The target was a eukaryotic pentapeptide repeat-containing protein.

Target sequence: MAAVAAFALVSTLSFTEPAFAVEGGGATTAANAKITTGGASTLQSGRTIAITRGVNLDRSDFSNQNLKGVAFQQSIVRDSNFKGCNLYGSSFFDATLDGSNFEDADMSLSNVEMAQFNRANLHNTIMREVYVSGSTLFEGIKDIEGSDWSETYLRADQKKLLCEHPTSKGTNPVTGVNTRESLMCKD

Starting binder: DDDDDDDDEAERRLRRKGARVFYDINGPDGVWDIVRRDAERNDDNPDARYSSPFREALLELLEEDERR

A model of the two together, with the target as the first chain:
Amino acid sequence: MAAVAAFALVSTLSFTEPAFAVEGGGATTAANAKITTGGASTLQSGRTIAITRGVNLDRSDFSNQNLKGVAFQQSIVRDSNFKGCNLYGSSFFDATLDGSNFEDADMSLSNVEMAQFNRANLHNTIMREVYVSGSTLFEGIKDIEGSDWSETYLRADQKKLLCEHPTSKGTNPVTGVNTRESLMCKD
Amino acid sequence: DDDDDDDDEAERRLRRKGARVFYDINGPDGVWDIVRRDAERNDDNPDARYSSPFREALLELLEEDERR
């Protein structure tokens, strides 16, 4: 009797994990902006997932944040700052990224299916093993100098567009990989 | 030198690898939450008929966990 009751009282564990993040404009502020998710991550209680619906994230500043595994699916995130972000394993499915800055970001193993990179800055971006589909648009991309595309599959037209880009040059400062070599450009 | 079959296979391999990583980071509950929200969004938008192959890969991973 008493022992069972004591277990019930002591065992009140707080697992209020579901916190859907990004309440109108909450992520539009300075570099320390935060996005609270439903608490579902391999970190078990502290991860942040940006899941947006009907939220305007344009001109948001996410710089230098850990956004590992965060979902930006169908989000409108134009002219936003992802400089230096950890975007490992994140998803940008059907995201509008027009004008966004990914300088020095790590997007390894991310999903960019149907994403749009018009005017996006990928200077020194790590794009290793990224899922790119035929519907991913690189037209109008601003800068890819120093980017690393190792083991990312690109269709022939996508590869040609990137290899012919005026900024298709340089070496990634973190991985040491040459951009043109990582794209398998014909030199 | 452009092979459509090679394109499909290479894209599928990266999609599955990315889906596994996403799943491992978010856990089954997190993946279920994302998949559920995408399904609700599709019900509200009759023009959102494109299935996401990435979401389909996530669903396969969820199904595997439920069987084991």

Every structure and binding effect here was predicted by computer, and none was measured.

We began with F22S/R37L, using the starting binder as the reference. F22, in the binder's first helix, rested against target A71 and S91, while R37, in the second, grazed target I51 and R53. One would expect this mutant to bind far more weakly. It could not be placed reliably on the target, perhaps because serine left the phenyl ring's space empty.

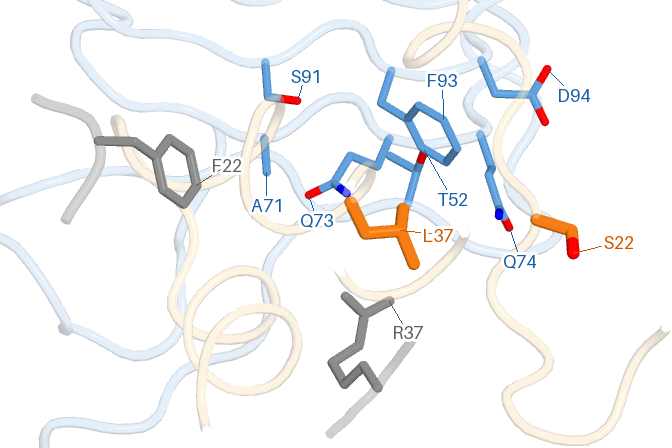
F22S/R37L near target A71, S91 and T52, with old side chains gray, new ones orange and target residues blue. Each close-up shows one of several predicted models, with close polar atoms joined by dashes; a bond that most other predictions lack is treated as absent in the text.

Next came D24L/F54Y. D24 had no lasting partner, and F54, in the third helix, lay against target N111 and Y131. Compared with the reference, this binder showed a large loss of predicted affinity. No dependable complex emerged. The added hydroxyl may have fitted poorly, though D24L could also have been responsible.

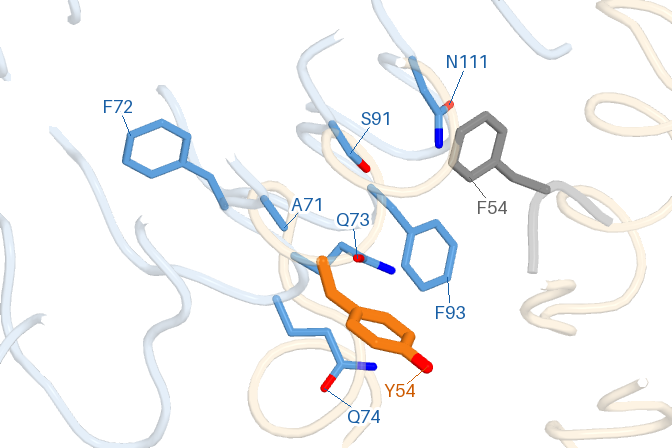
F54Y near target S91, F93 and N111.

D7E/E11Q/N26D changed the first helix. D7 and E11 touched target Y153, D7 with a hydrogen bond, and N26 hydrogen-bonded to the backbone of target G69. As a result of these replacements, much of the predicted affinity was lost, and the binding position became uncertain. Aspartate lacks asparagine's hydrogen-bond donor, which offered one possible explanation.

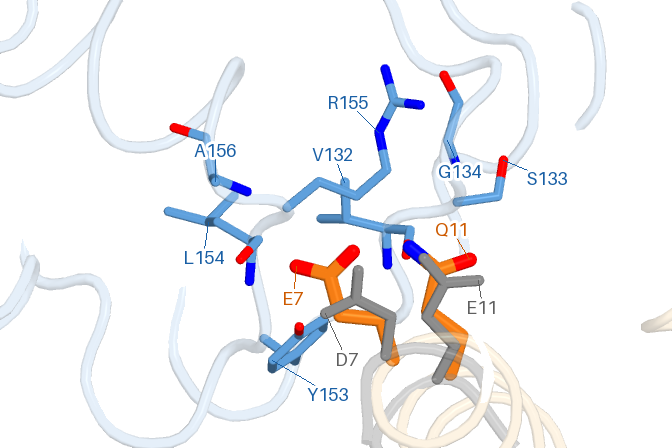
D7E/E11Q near target V132, Y153 and R155.

In D3Y/G18A, D3 lay in the opening loop, without a regular partner, and G18, in the first helix, just reached target L109. The pair seemed favorable to predicted binding, and this mutant became the reference. Y3 stayed uninvolved, while A18 brushed target L109, S110 and Y131. Alanine plausibly steadied the helix and filled a little space, although it was never tested alone.

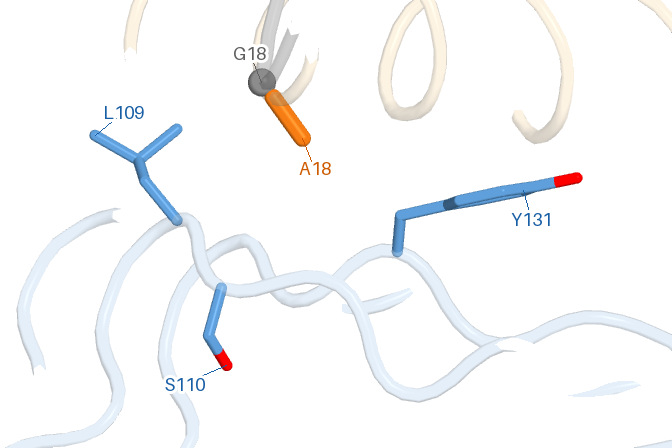
G18A beside target L109, S110 and Y131.

We then scored K17G/A39L/L59V. K17 leaned on target L109 and formed a salt bridge with target E129, whereas A39 and L59 had no consistent contacts. The computed verdict was a large loss, with no trustworthy binding arrangement. Glycine could have cost both the charge pairing and some helix stability.

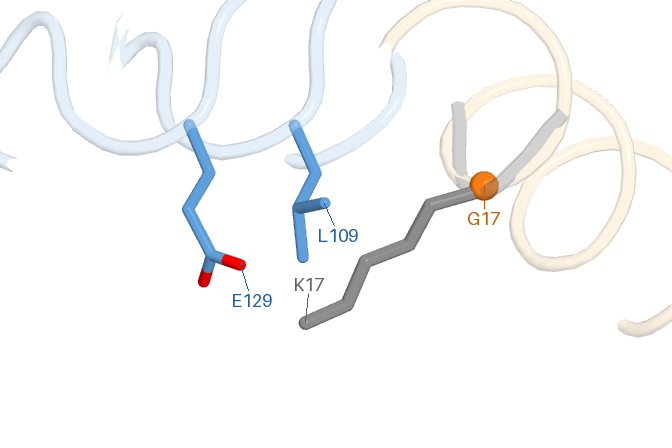
K17G near target L109 and E129.

L14K/R15Y/R41L followed. L14 sat against target E129, T152 and Y153. R15 hydrogen-bonded to target Y131, and R41, in the second helix, to the backbone of target Q74. One would expect this binder to hold the target much more weakly than the reference did. Its placement was unresolved, and since every replacement disturbed an existing contact, none could be singled out.

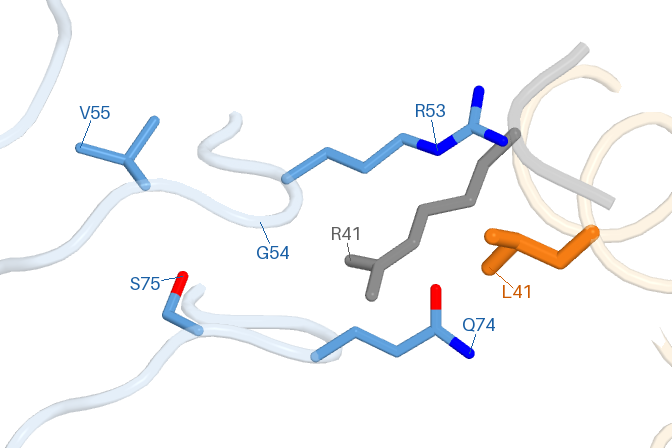
R41L near target R53 and Q74.

In S52N/F54V/L62A, the loop residue S52 touched target F93 and hydrogen-bonded to target E113. F54 met target N111 and Y131, and L62 had no regular partner. Relative to the reference, the mutant showed a loss of predicted affinity. The binder moved, N52 kept F93 but lost the bond to E113, and V54 only skimmed target Q73, S91 and N111. New contacts, including a salt bridge from binder D8 to target R155, apparently could not compensate.

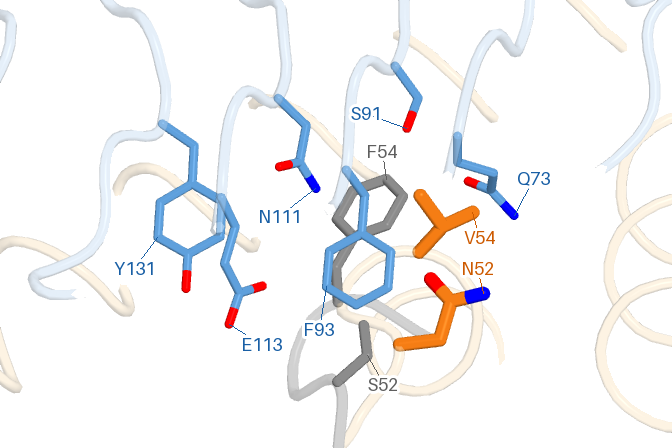
S52N/F54V among target F93, N111, E113 and Y131.

Then came A10Q/D38E. A10 touched target Y153, and D38, in the second helix, hydrogen-bonded to target Q73. With these replacements, predicted affinity was neither gained nor lost to any clear degree, so the reference stood. In a shifted complex, Q10 still met Y153, the longer E38 traded its hydrogen bond for contact with target F93, and binder D8 paired with target R155. These changes may have balanced out.

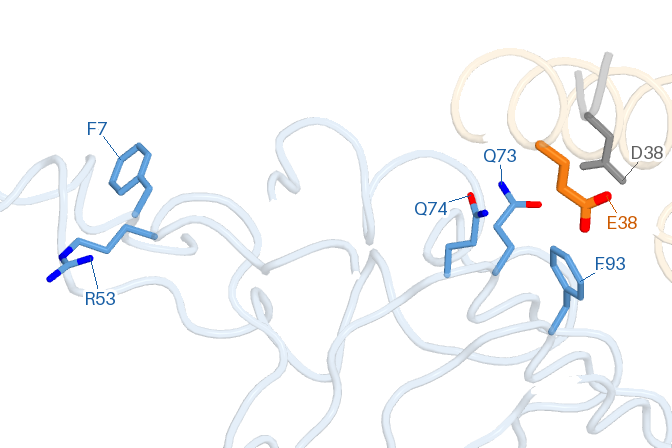
D38E near target Q73 and F93.

In V21S/N26L/Y50N, V21 nestled against target Y88 and L109, N26 bonded to the target G69 backbone, and the loop residue Y50 grazed target D94. The combination appeared strongly unfavorable to predicted binding, and no convincing complex formed. Serine offered less nonpolar surface, and leucine's side chain could not hydrogen-bond, so either might have hurt.

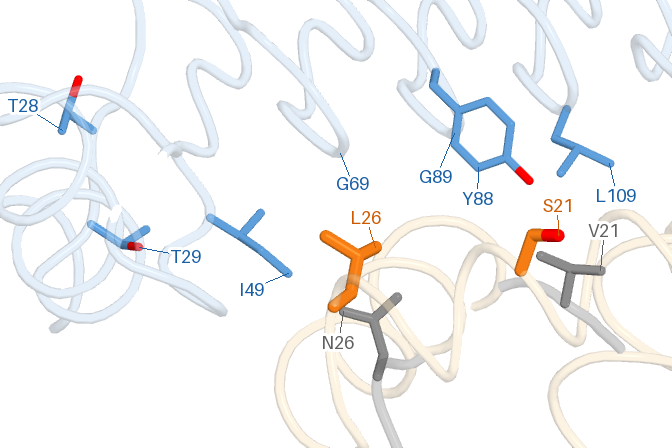
V21S/N26L near target G69, Y88 and L109.

We next assessed R15T/N26S/L59W. R15 lay along target Y131 and hydrogen-bonded to it, N26 held the target G69 backbone, and L59 had no steady partner. The prediction was a large loss, with the binding position undetermined. The shorter threonine and serine may not have reached their partners, or tryptophan may have disturbed the binder's fold.

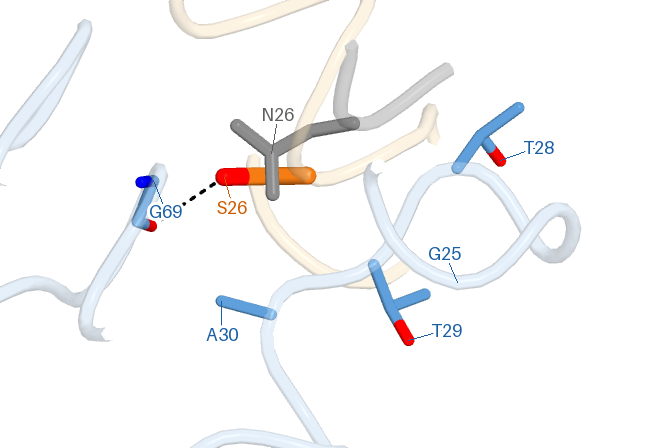
N26S near target T28, T29 and G69.

N26H/R49S again changed the partner of target G69, along with a loop arginine that made no lasting contact. One would expect this mutant to bind about as tightly as the reference, which we kept. H26 preserved the backbone bond and also touched and hydrogen-bonded to target T48, but the binder shifted and its I25 left target Y88. Set beside aspartate, leucine and serine, histidine suggested that position 26 needed a donor with enough reach.

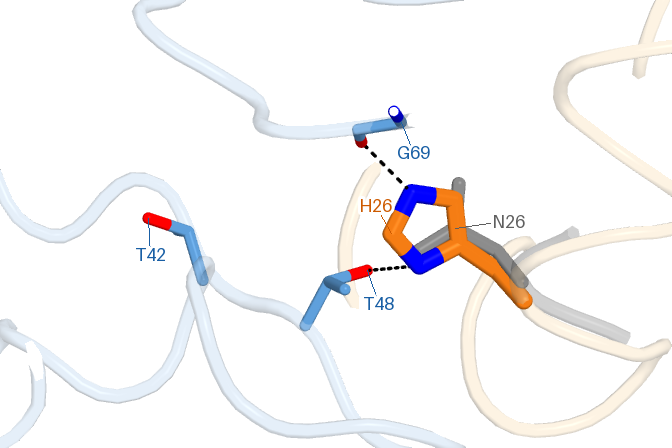
N26H beside target T48 and G69.

In E11Q/L14N/P46R, E11 touched target Y153 and, in the reference, formed a salt bridge with target R155. L14 lay against target E129, T152 and Y153, and the loop residue P46 had no regular contact. This binder showed a gain in predicted affinity and became the new reference.

The binder settled into a different position. Q11 met target Y131 and Y153 and hydrogen-bonded to the target V132 backbone. N14 met target V130 and Y131 and bonded to the backbone of target E151 and Y153. R46 remained free. Neutral amides can both donate and accept hydrogen bonds, which probably suited this exposed backbone enough to outweigh the lost salt bridge and the approach of binder R41 to the like-charged target R53. Neither amide could take sole credit, and E11Q had also appeared in a mutant that fared badly.

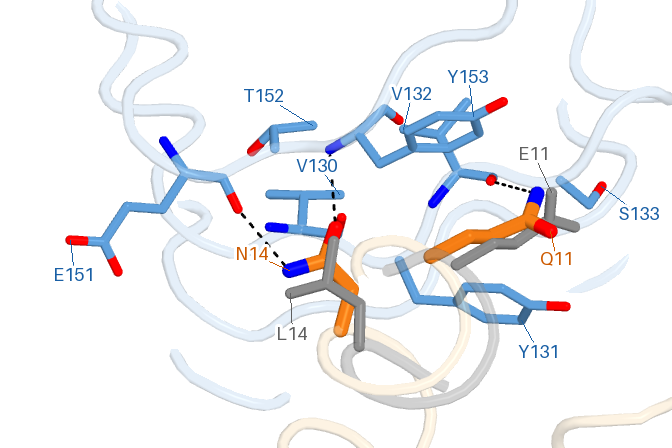
E11Q/L14N among target Y131, V132, E151 and Y153.

K17Y/D24F replaced the lysine that met target L109 and E129, plus an aspartate without a steady partner. Predicted affinity fell sharply as a result, and the binder could not be positioned with any certainty. Like glycine, tyrosine removed the positive charge facing E129, a plausible shared cause. However, both mutants with a hydrophobic residue at 24 had now fared badly too.

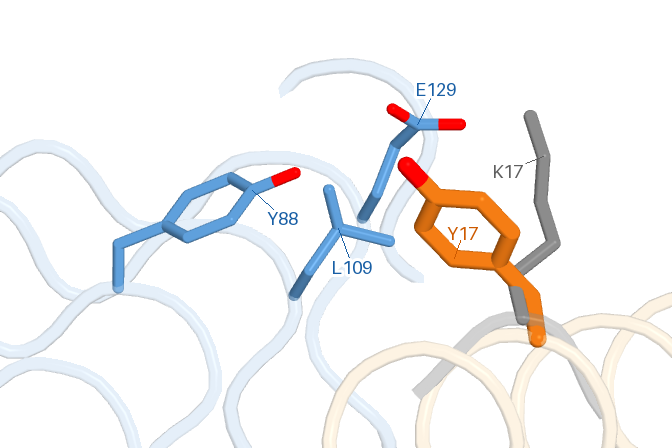
K17Y near target Y88, L109 and E129.

In D2E/E40Q/F54V, D2 had no lasting contact, E40 in the second helix brushed target R53, and F54 rested on target N111 and Y131. The set seemed highly unfavorable to predicted binding. E2 and Q40 made no steady contacts, yet V54 kept both partners. Binder D7 lost target Y153, and N14 lost target V130 and its bond to Y153 while picking up target E129. That loosening may have contributed, but the contacts did not explain so large a drop.

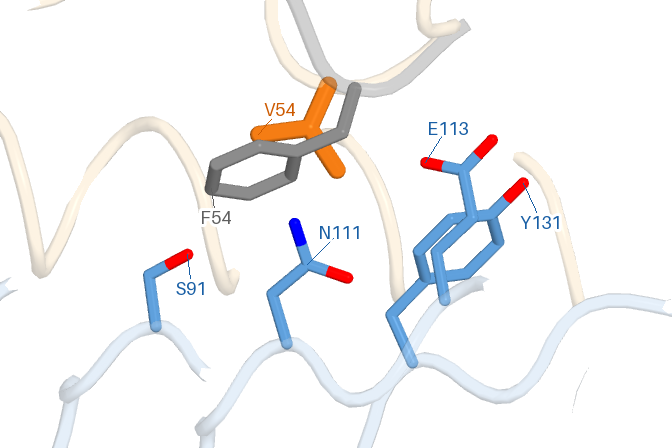
F54V near target N111 and Y131.

We also scored I25L/G30A/R37E. I25 lay against target K68, G69 and Y88. In the second helix, G30 had no regular partner and R37 skimmed target A50, T52 and R53. The computed verdict was roughly neutral, and the reference stayed. L25 kept the same partners, suggesting that a similar aliphatic side chain sufficed. A30 stayed uninvolved, E37 grazed target I51 and T52, and binder D8 took over from D7 against target Y153.

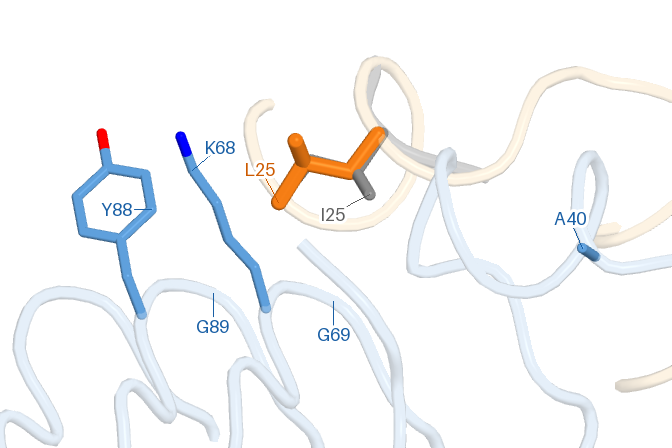
I25L beside target K68, G69 and Y88.

The best design therefore carried D3Y/E11Q/L14N/G18A/P46R. It was predicted to bind better than the starting binder, with a confidently modelled interface.

Final binder: DDYDDDDDEAQRRNRRKAARVFYDINGPDGVWDIVRRDAERNDDNRDARYSSPFREALLELLEEDERR

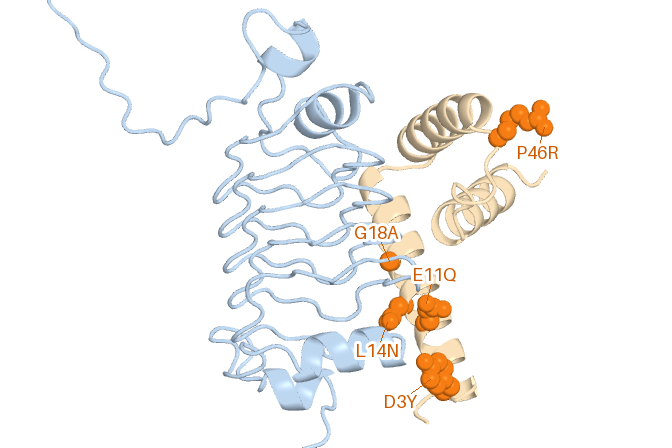
The final complex, with the target pale blue, the binder pale orange and the changed side chains as orange spheres.

So what did this target want? Since replacements always came in groups, the lessons remained inferences. The predictions favored a first helix with neutral amides at 11 and 14, bonding to the target backbone at V132, E151 and Y153. Along that helix, they favored arginine at 15 against target Y131, lysine at 17 for target E129, and alanine at 18. Nonpolar V21, F22 and isoleucine or leucine at 25 covered the target surface around A71, Y88 and L109, and asparagine or histidine at 26 held the target G69 backbone.

Beyond that helix, the favored design kept D38 and R41 bonded to target Q73 and Q74, S52 bonded to target E113, and phenylalanine at 54 against target N111 and Y131. The predictions argued against removing the positive charge at 15 or 17, putting serine at 21 or 22, placing aspartate, leucine or serine at 26, and exchanging F54 for tyrosine or valine.